# Substitutions in a minibinder against an MmcB-related protein

The target, DNA repair protein MmcB-related protein, offers this binder a mixed surface: strands bearing valine, cysteine and tyrosine, bordered by charged residues from strands, loops and a helix. The binder has 63 residues.

Target sequence: MKTLDIIQGFCDHVFRDKKGNRIFPNIFVGKWEADLLEVTRSRLTYEYEVKVSRCDFHKDKKKSDKYGKNKFDVVTSGQRTNYFYYIVPKSLIKPDEVPDFAGLIYAYEGSVQCYSLEKGRYAVKRIFFEVVKPAQKVSDMKADDNFIRKLDLSMYYRYHQMRRDNYKNKE

Starting binder: SNDDFFSEAEVKALNRLFALVGDDDETLRQVMKRYKENPPDDDLTEEEVMAIFEEALAEVRAQ

Structure prediction before any mutation:
Amino acid sequence: MKTLDIIQGFCDHVFRDKKGNRIFPNIFVGKWEADLLEVTRSRLTYEYEVKVSRCDFHKDKKKSDKYGKNKFDVVTSGQRTNYFYYIVPKSLIKPDEVPDFAGLIYAYEGSVQCYSLEKGRYAVKRIFFEVVKPAQKVSDMKADDNFIRKLDLSMYYRYHQMRRDNYKNKE
Amino acid sequence: SNDDFFSEAEVKALNRLFALVGDDDETLRQVMKRYKENPPDDDLTEEEVMAIFEEALAEVRAQ
Repeated sequence: MKTLDIIQGFCDHVFRDKKGNRIFPNIFVGKWEADLLEVTRSRLTYEYEVKVSRCDFHKDKKKSDKYGKNKFDVVTSGQRTNYFYYIVPKSLIKPDEVPDFAGLIYAYEGSVQCYSLEKGRYAVKRIFFEVVKPAQKVSDMKADDNFIRKLDLSMYYRYHQMRRDNYKNKE
Repeated sequence: SNDDFFSEAEVKALNRLFALVGDDDETLRQVMKRYKENPPDDDLTEEEVMAIFEEALAEVRAQ
């Protein structure tokens, strides 16, 4: 299971199961890129970081920005998101291996039986997500209108860039 | 359209509906047509979706 599969699967999970929430893949929150950022109807914010190897997971404790700030100090600063989760393939990392502030979500493949008027009954592959450790709240900040507007604009600009690239490639 | 993006609650209720209708594909189609014509506008529990399916099933069988 690759990082892109988990990111896309989680976006689809939010669209299906969390009506009204926004999900932003691969987006900067301040100076640091989040793999996924979710903003709920109630303006709570969730950062998700995808790890598909134990090596990359254990390197996180040593990451610093260009000013020497530790990644975990940034996450727990109260100035970023309300919650932080790791998303990993099921059983890659045990709950007691994550920092106390962080939550842990297991991603695993399965299938569901679905229905469409065109196809009737059919099986579809789906990535499932299970919270195995809840995150602690690390910020009381709510997303305001300006924060959300900037995120929405980033998606709008990204969409139009993709349209332009597709148009050029059609020629 | 989100025809292929059923929530977890919807999938669970749908599989219970499959068991109720068995091989009766036309009854299933009519129930699902009614459901898609009046989609819920919020996150429903499995039991809430199942209640909608059961009401639609009763209506279809009464025709």

Initially, binder V11, L14, F18, L28 and M32 cover the target's V112–Y115 stretch, while binder D25 and D42 pair with target R121 and R41, respectively. Below, residues belong to the binder unless marked as the target's.

All structures and outcomes here are computed predictions, not laboratory measurements. Each variant is compared with the parent sequence, the best design so far, and only an improvement replaces it.

## L14->K/L28->I

The binder with L14->K/L28->I should bind far less avidly than the parent sequence. L14 rests against target C114 and Y115, and L28 against target Y115 and R121, but the variant cannot be placed reliably. Burying lysine's charge is a plausible cause, though the substitutions are not separated.

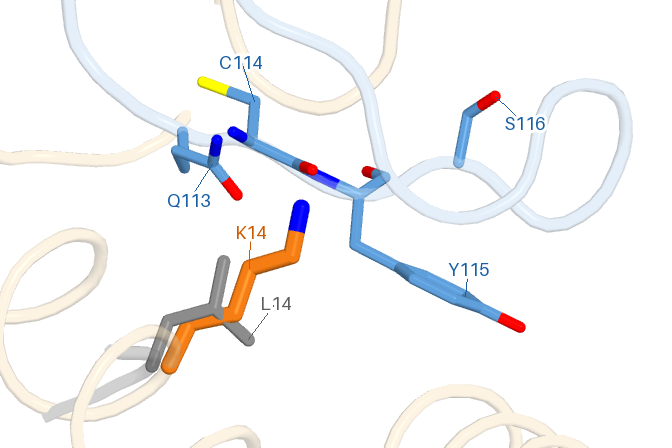
L14->K overlaid on the parent pose near target Q113–S116, with the old side chain gray, the new one orange and target residues blue. These views use one predicted model apiece and draw its polar contacts as dashes; only those that persist from model to model count as bonds in the text.

## F6->Q

Introducing F6->Q leaves predicted affinity about the same. Glutamine preserves this loop position's packing against target C114 and backbone hydrogen bond to target R126, adding a hydrogen bond to the backbone of target Y115. Meanwhile E8 approaches the like-charged target D17, possibly offsetting that bond. The parent sequence keeps F6.

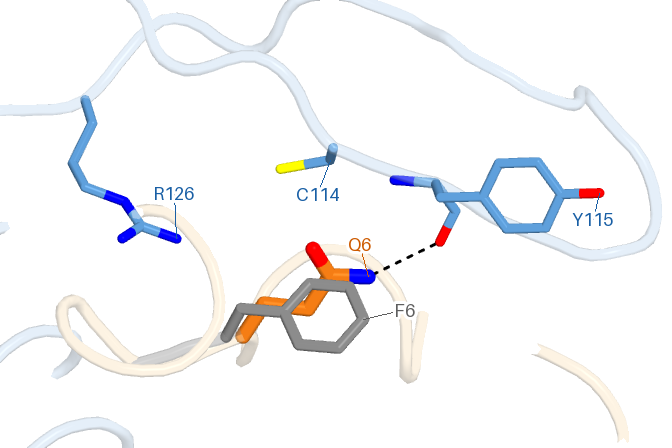
F6->Q beside target C114, Y115 and R126.

## L14->M/R29->L

Modeling suggests that, upon L14->M/R29->L, the binder loses much of its affinity. No dependable binding arrangement emerges. Since R29 only grazes target Y115 and L117, disturbed packing at position 14 is the likelier, though unproven, explanation.

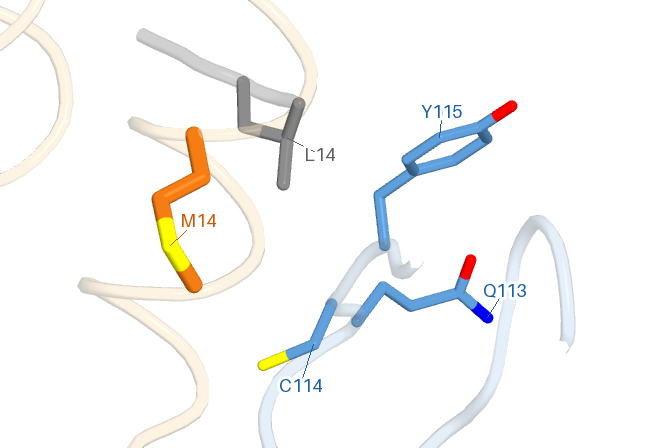
L14->M overlaid on the parent pose near target Q113, C114 and Y115.

## K33->M/K36->F

One would expect the K33->M/K36->F variant to bind more tightly than the parent sequence. Both lysines, in helix 2, scarcely reach the target. Now M33 lies against target L117, and F36 against target Y115 and L117, probably burying more nonpolar surface. Both substitutions are carried forward.

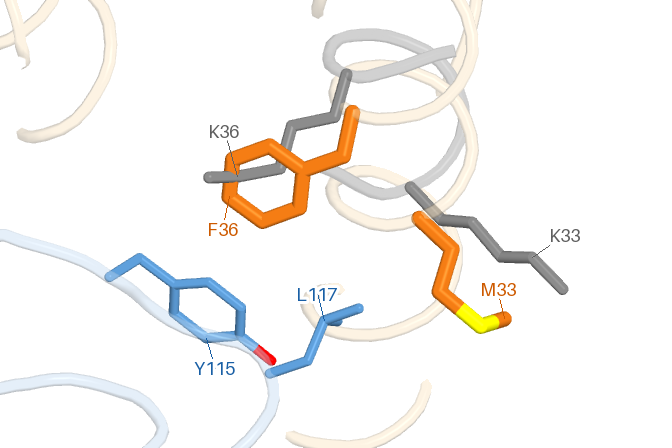
K33->M/K36->F beside target Y115 and L117.

## D42->S

The predicted affinity with D42->S falls far below that of the parent sequence. Neutral serine cannot replace this loop aspartate's salt bridge to target R41, and the binder's placement becomes uncertain. The charge pair may therefore anchor the loop.

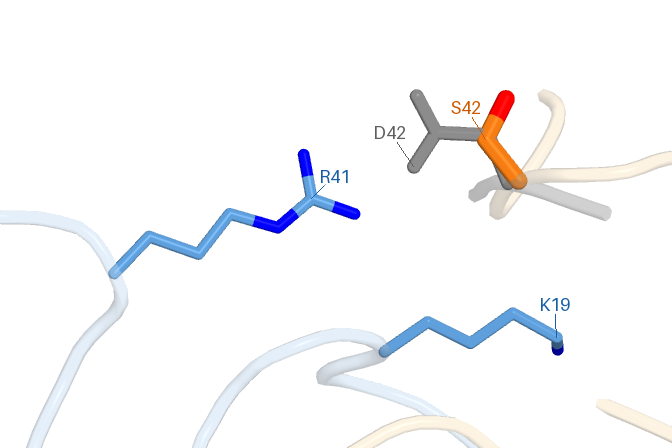
D42->S overlaid on the parent pose near target K19 and R41.

## V11->Y

The binder with V11->Y should bind far less avidly than the parent sequence. This helix 1 position still meets target V112, but the binder shifts, breaking the D42 salt bridge to target R41 and the D43 hydrogen bond to target K19. Tyrosine seems too bulky here.

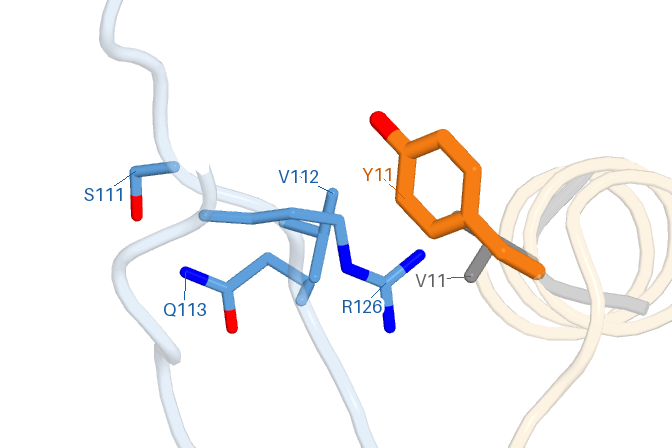
V11->Y beside target S111, V112, Q113 and R126.

## F6->Q with M33 and F36 present

Introducing F6->Q into the current parent sequence raises its predicted affinity. Glutamine trades packing against target C114 and Y115 for a hydrogen bond to the latter's backbone, retaining the bond to target R126. E8 again nears target D17, but this time D3 gains a salt bridge to target K119, which may explain why the same substitution fares differently. Q6 is carried forward.

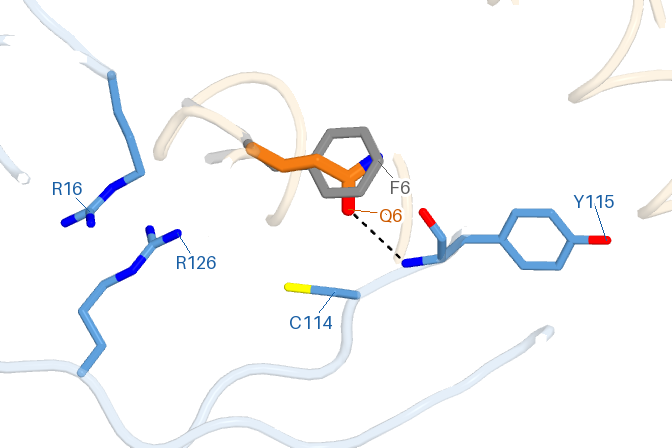
F6->Q beside target R16, C114, Y115 and R126.

## Q6->K

Modeling suggests that, upon Q6->K, the binder loses affinity. The backbone bond to target R126 survives, but the bond to target Y115 disappears, as does D3's pairing with target K119. A neutral amide apparently suits this arginine-flanked site better than a positive charge.

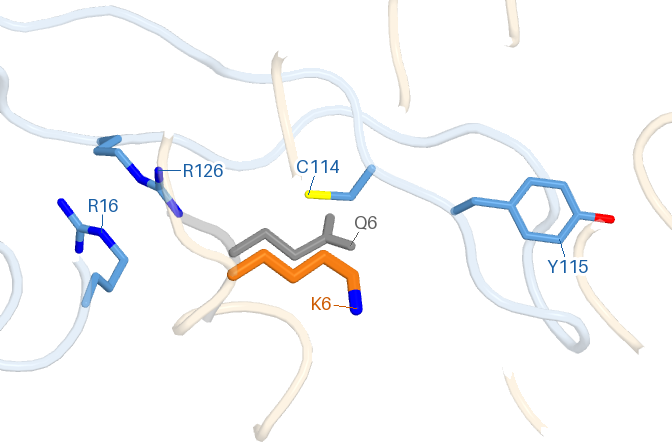
Q6->K beside target R16, C114, Y115 and R126.

## D4->E

One would expect the D4->E variant to bind more weakly than the parent sequence. In the N-terminal loop, D4 forms salt bridges with target R16 and R126 and nestles against target V124. Glutamate merely brushes target R16, and neighboring D3 loses its bonds too. With charge unchanged, the extra methylene probably spoils the fit.

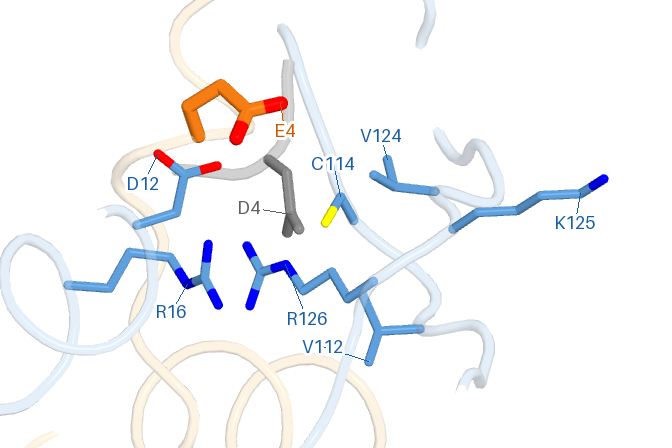
D4->E with target residues including R16, V124 and R126.

## E8->D/L14->F

The computed affinity conferred by E8->D/L14->F trails that of the parent sequence by a wide margin. Position 8 keeps its backbone bond to target D17, while F14 retains leucine's partners and also reaches target R121. These contacts do not explain the loss.

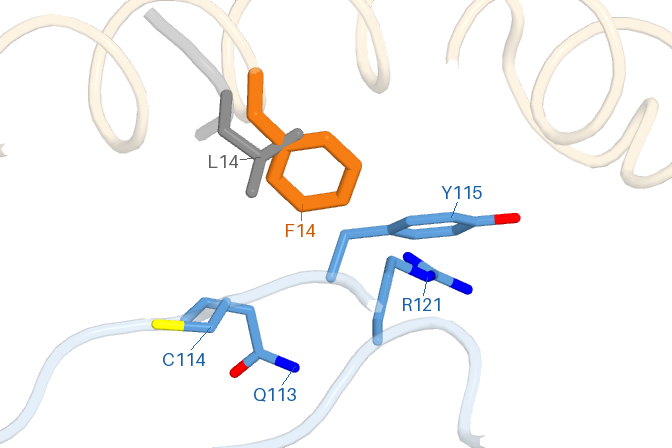
L14->F beside target Q113, C114, Y115 and R121.

## S7->K/R29->N

The binder with S7->K/R29->N should bind much less avidly than the parent sequence. Two marginal positions gain contacts: K7 leans on target R16, and N29 hydrogen-bonds to target Y115. However, D4, D42 and D43 lose bonds to target R16, R41 and K19, respectively, which probably outweighs those gains.

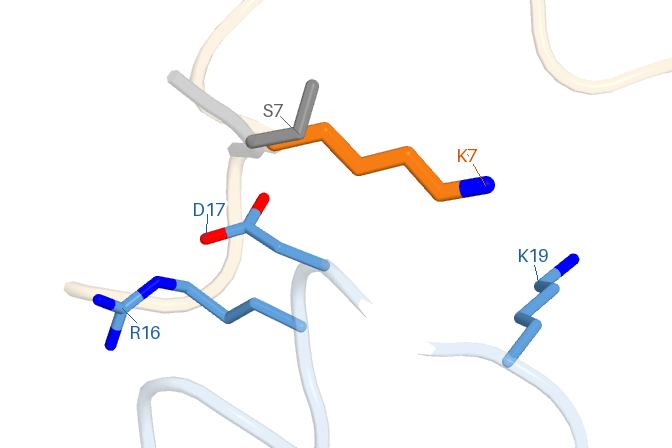
S7->K beside target R16, D17 and K19.

## D4->E/F5->I

Introducing D4->E/F5->I sharply lowers predicted affinity. Glutamate again forfeits the salt bridges to target R16 and R126, and D3 loses target K119. The drop exceeds that for D4->E alone, suggesting an added cost from isoleucine, although position 5 makes only glancing contact either way.

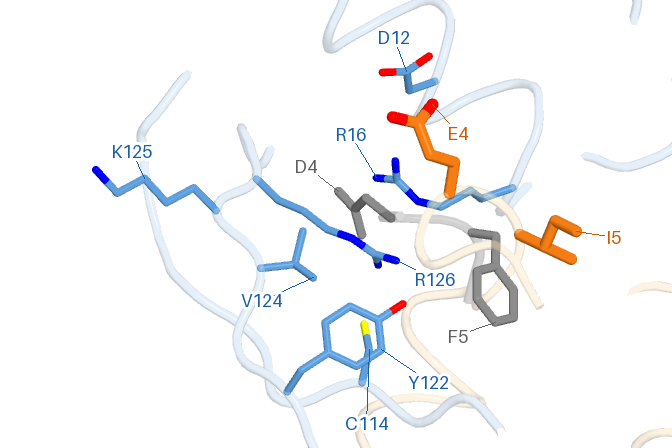
D4->E/F5->I with target residues including R16, Y122 and R126.

## D3->L

Modeling suggests that D3->L costs the binder affinity. Leucine preserves the backbone bond to target Y122, but loses the packing there and the salt bridge to target K119. A negative charge appears useful at this loop position.

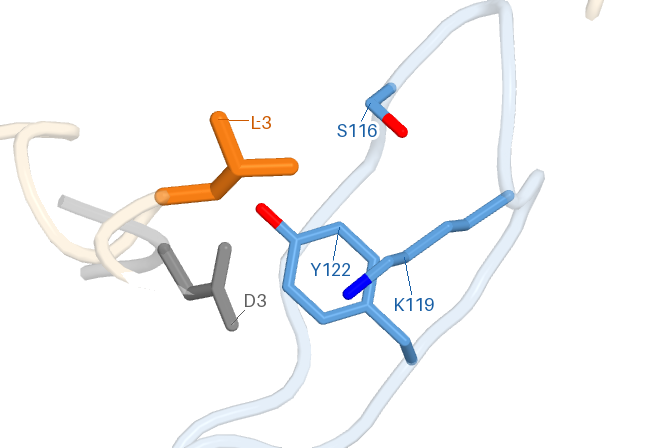
D3->L beside target S116, K119 and Y122.

## E8->Y/M32->V

One would expect the E8->Y/M32->V variant to bind far more weakly than the parent sequence. Y8 removes the like-charge encounter with target D17 and reaches target F128, while the shorter V32 still meets target Y115. Yet D3 loses its bonds to target K119 and Y122, and D4 its backbone bond to target R16. A loosened N-terminal loop may be responsible, through either substitution.

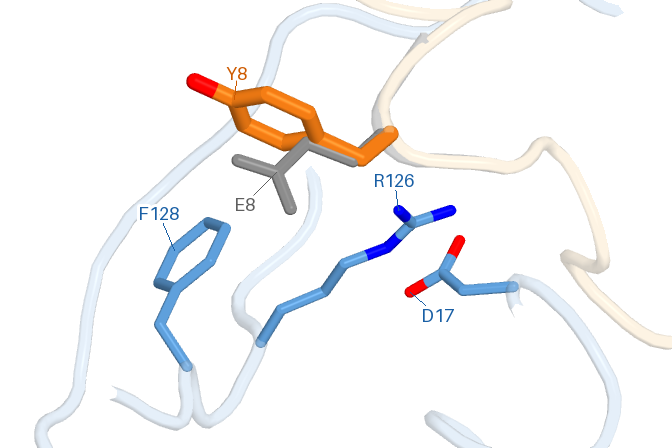
E8->Y beside target D17, R126 and F128.

## V11->A/P39->K

The predicted affinity conferred by V11->A/P39->K trails that of the parent sequence. Alanine still touches target V112, but F18 leaves target Y115, and D3 and D4 lose backbone bonds. Position 39 has no persistent target contact before or after. Either reduced bulk at 11 or a more flexible loop without proline could contribute.

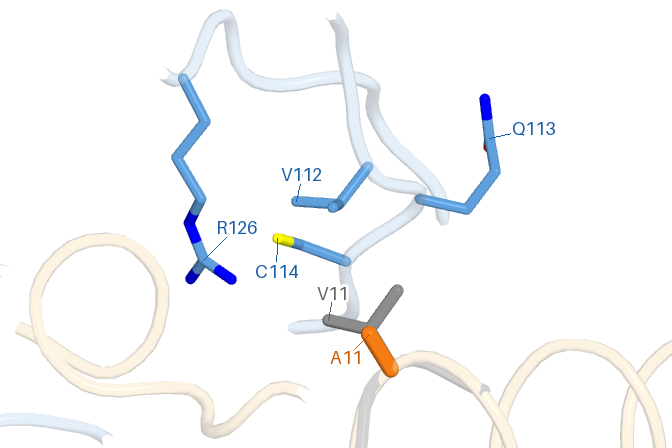
V11->A beside target V112, Q113, C114 and R126.

## F36->S

The binder with F36->S should bind less avidly than the parent sequence. Phenylalanine covers target Y115 and L117, whereas small, polar serine hardly reaches the latter. Because M33 remains, this supports a contribution from the F36 ring itself.

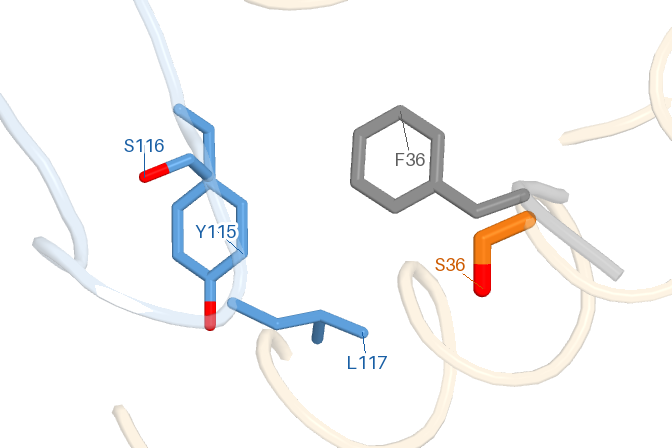
F36->S beside target Y115, S116 and L117.

## D43->N

Introducing D43->N raises the binder's predicted affinity. Asparagine maintains the packing against target K19 and the hydrogen bond to its backbone, and adds contact with target K18. Aspartate forms no salt bridge here, so shape and hydrogen bonding may matter more than charge. N43 is carried forward.

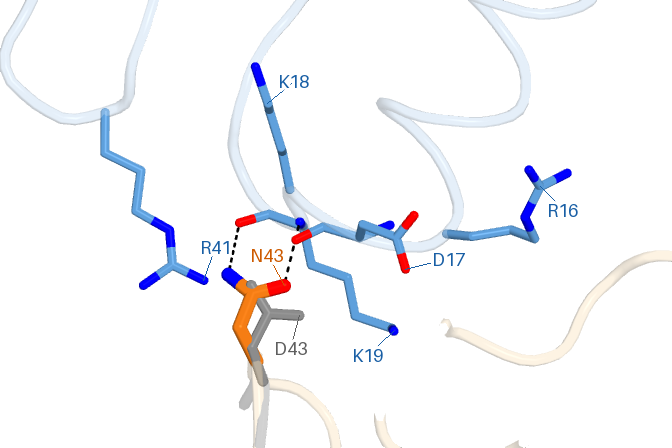
D43->N beside target R16–K19 and R41.

## D4->G/N43->Q

Modeling suggests that, upon D4->G/N43->Q, the binder loses affinity. Glycine makes backbone bonds to target Y122 and R126 but has no side chain for salt bridges. Q43 holds target K19 while exchanging target K18 for D17. The missing aspartate is a likely cause, despite new packing by F5, but glutamine may contribute.

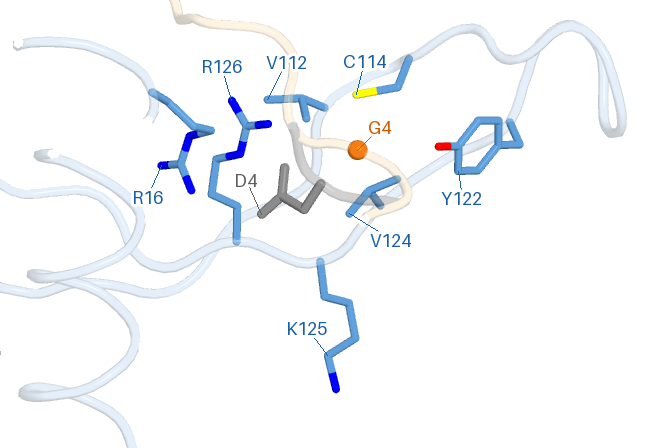
D4->G with target residues including R16, Y122 and R126.

## The resulting design

The best design carries F6->Q/K33->M/K36->F/D43->N. It is predicted to bind far better than the starting binder, with a confidently modeled interface.

Final binder: SNDDFQSEAEVKALNRLFALVGDDDETLRQVMMRYFENPPDDNLTEEEVMAIFEEALAEVRAQ

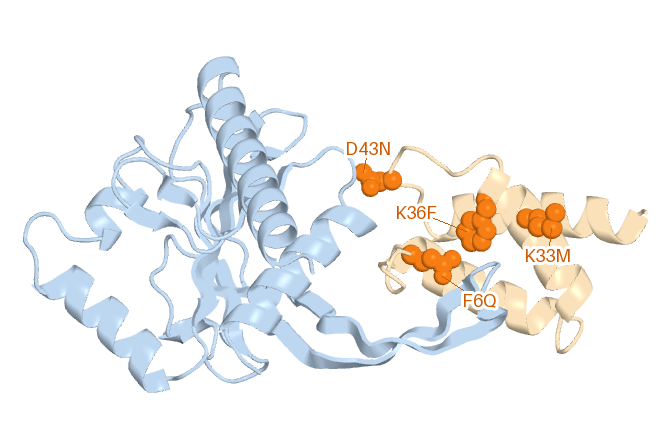
The final complex, with the target pale blue, the binder pale orange and side chains that differ from the start as orange spheres.

## What this target wants from a binder

The predictions favor a closely fitted nonpolar center: V11 against target V112, with L14, F18, L28 and M32 around target Y115. F36 and M33 extend that face over target L117, although M33 is never tested alone.

Around this center, they favor aspartates facing positive charges: D3 with target K119, D4 with target R16 and R126, and D42 with target R41. D25 pairs with target R121 but is untested. Neutral amides suit positions that bond to the target's backbone, Q6 at target Y115 and N43 at target K19, though the benefit of Q6 appears only with M33 and F36 present.

The predictions argue against a bulky ring at 11, lysine at 6, serine at 36, a longer acid at 4, and removing the charge at 3 or 42. Every replacement of L14 also fares poorly, always alongside another substitution. Throughout, new local contacts tend not to compensate for bonds lost in the binder's loops.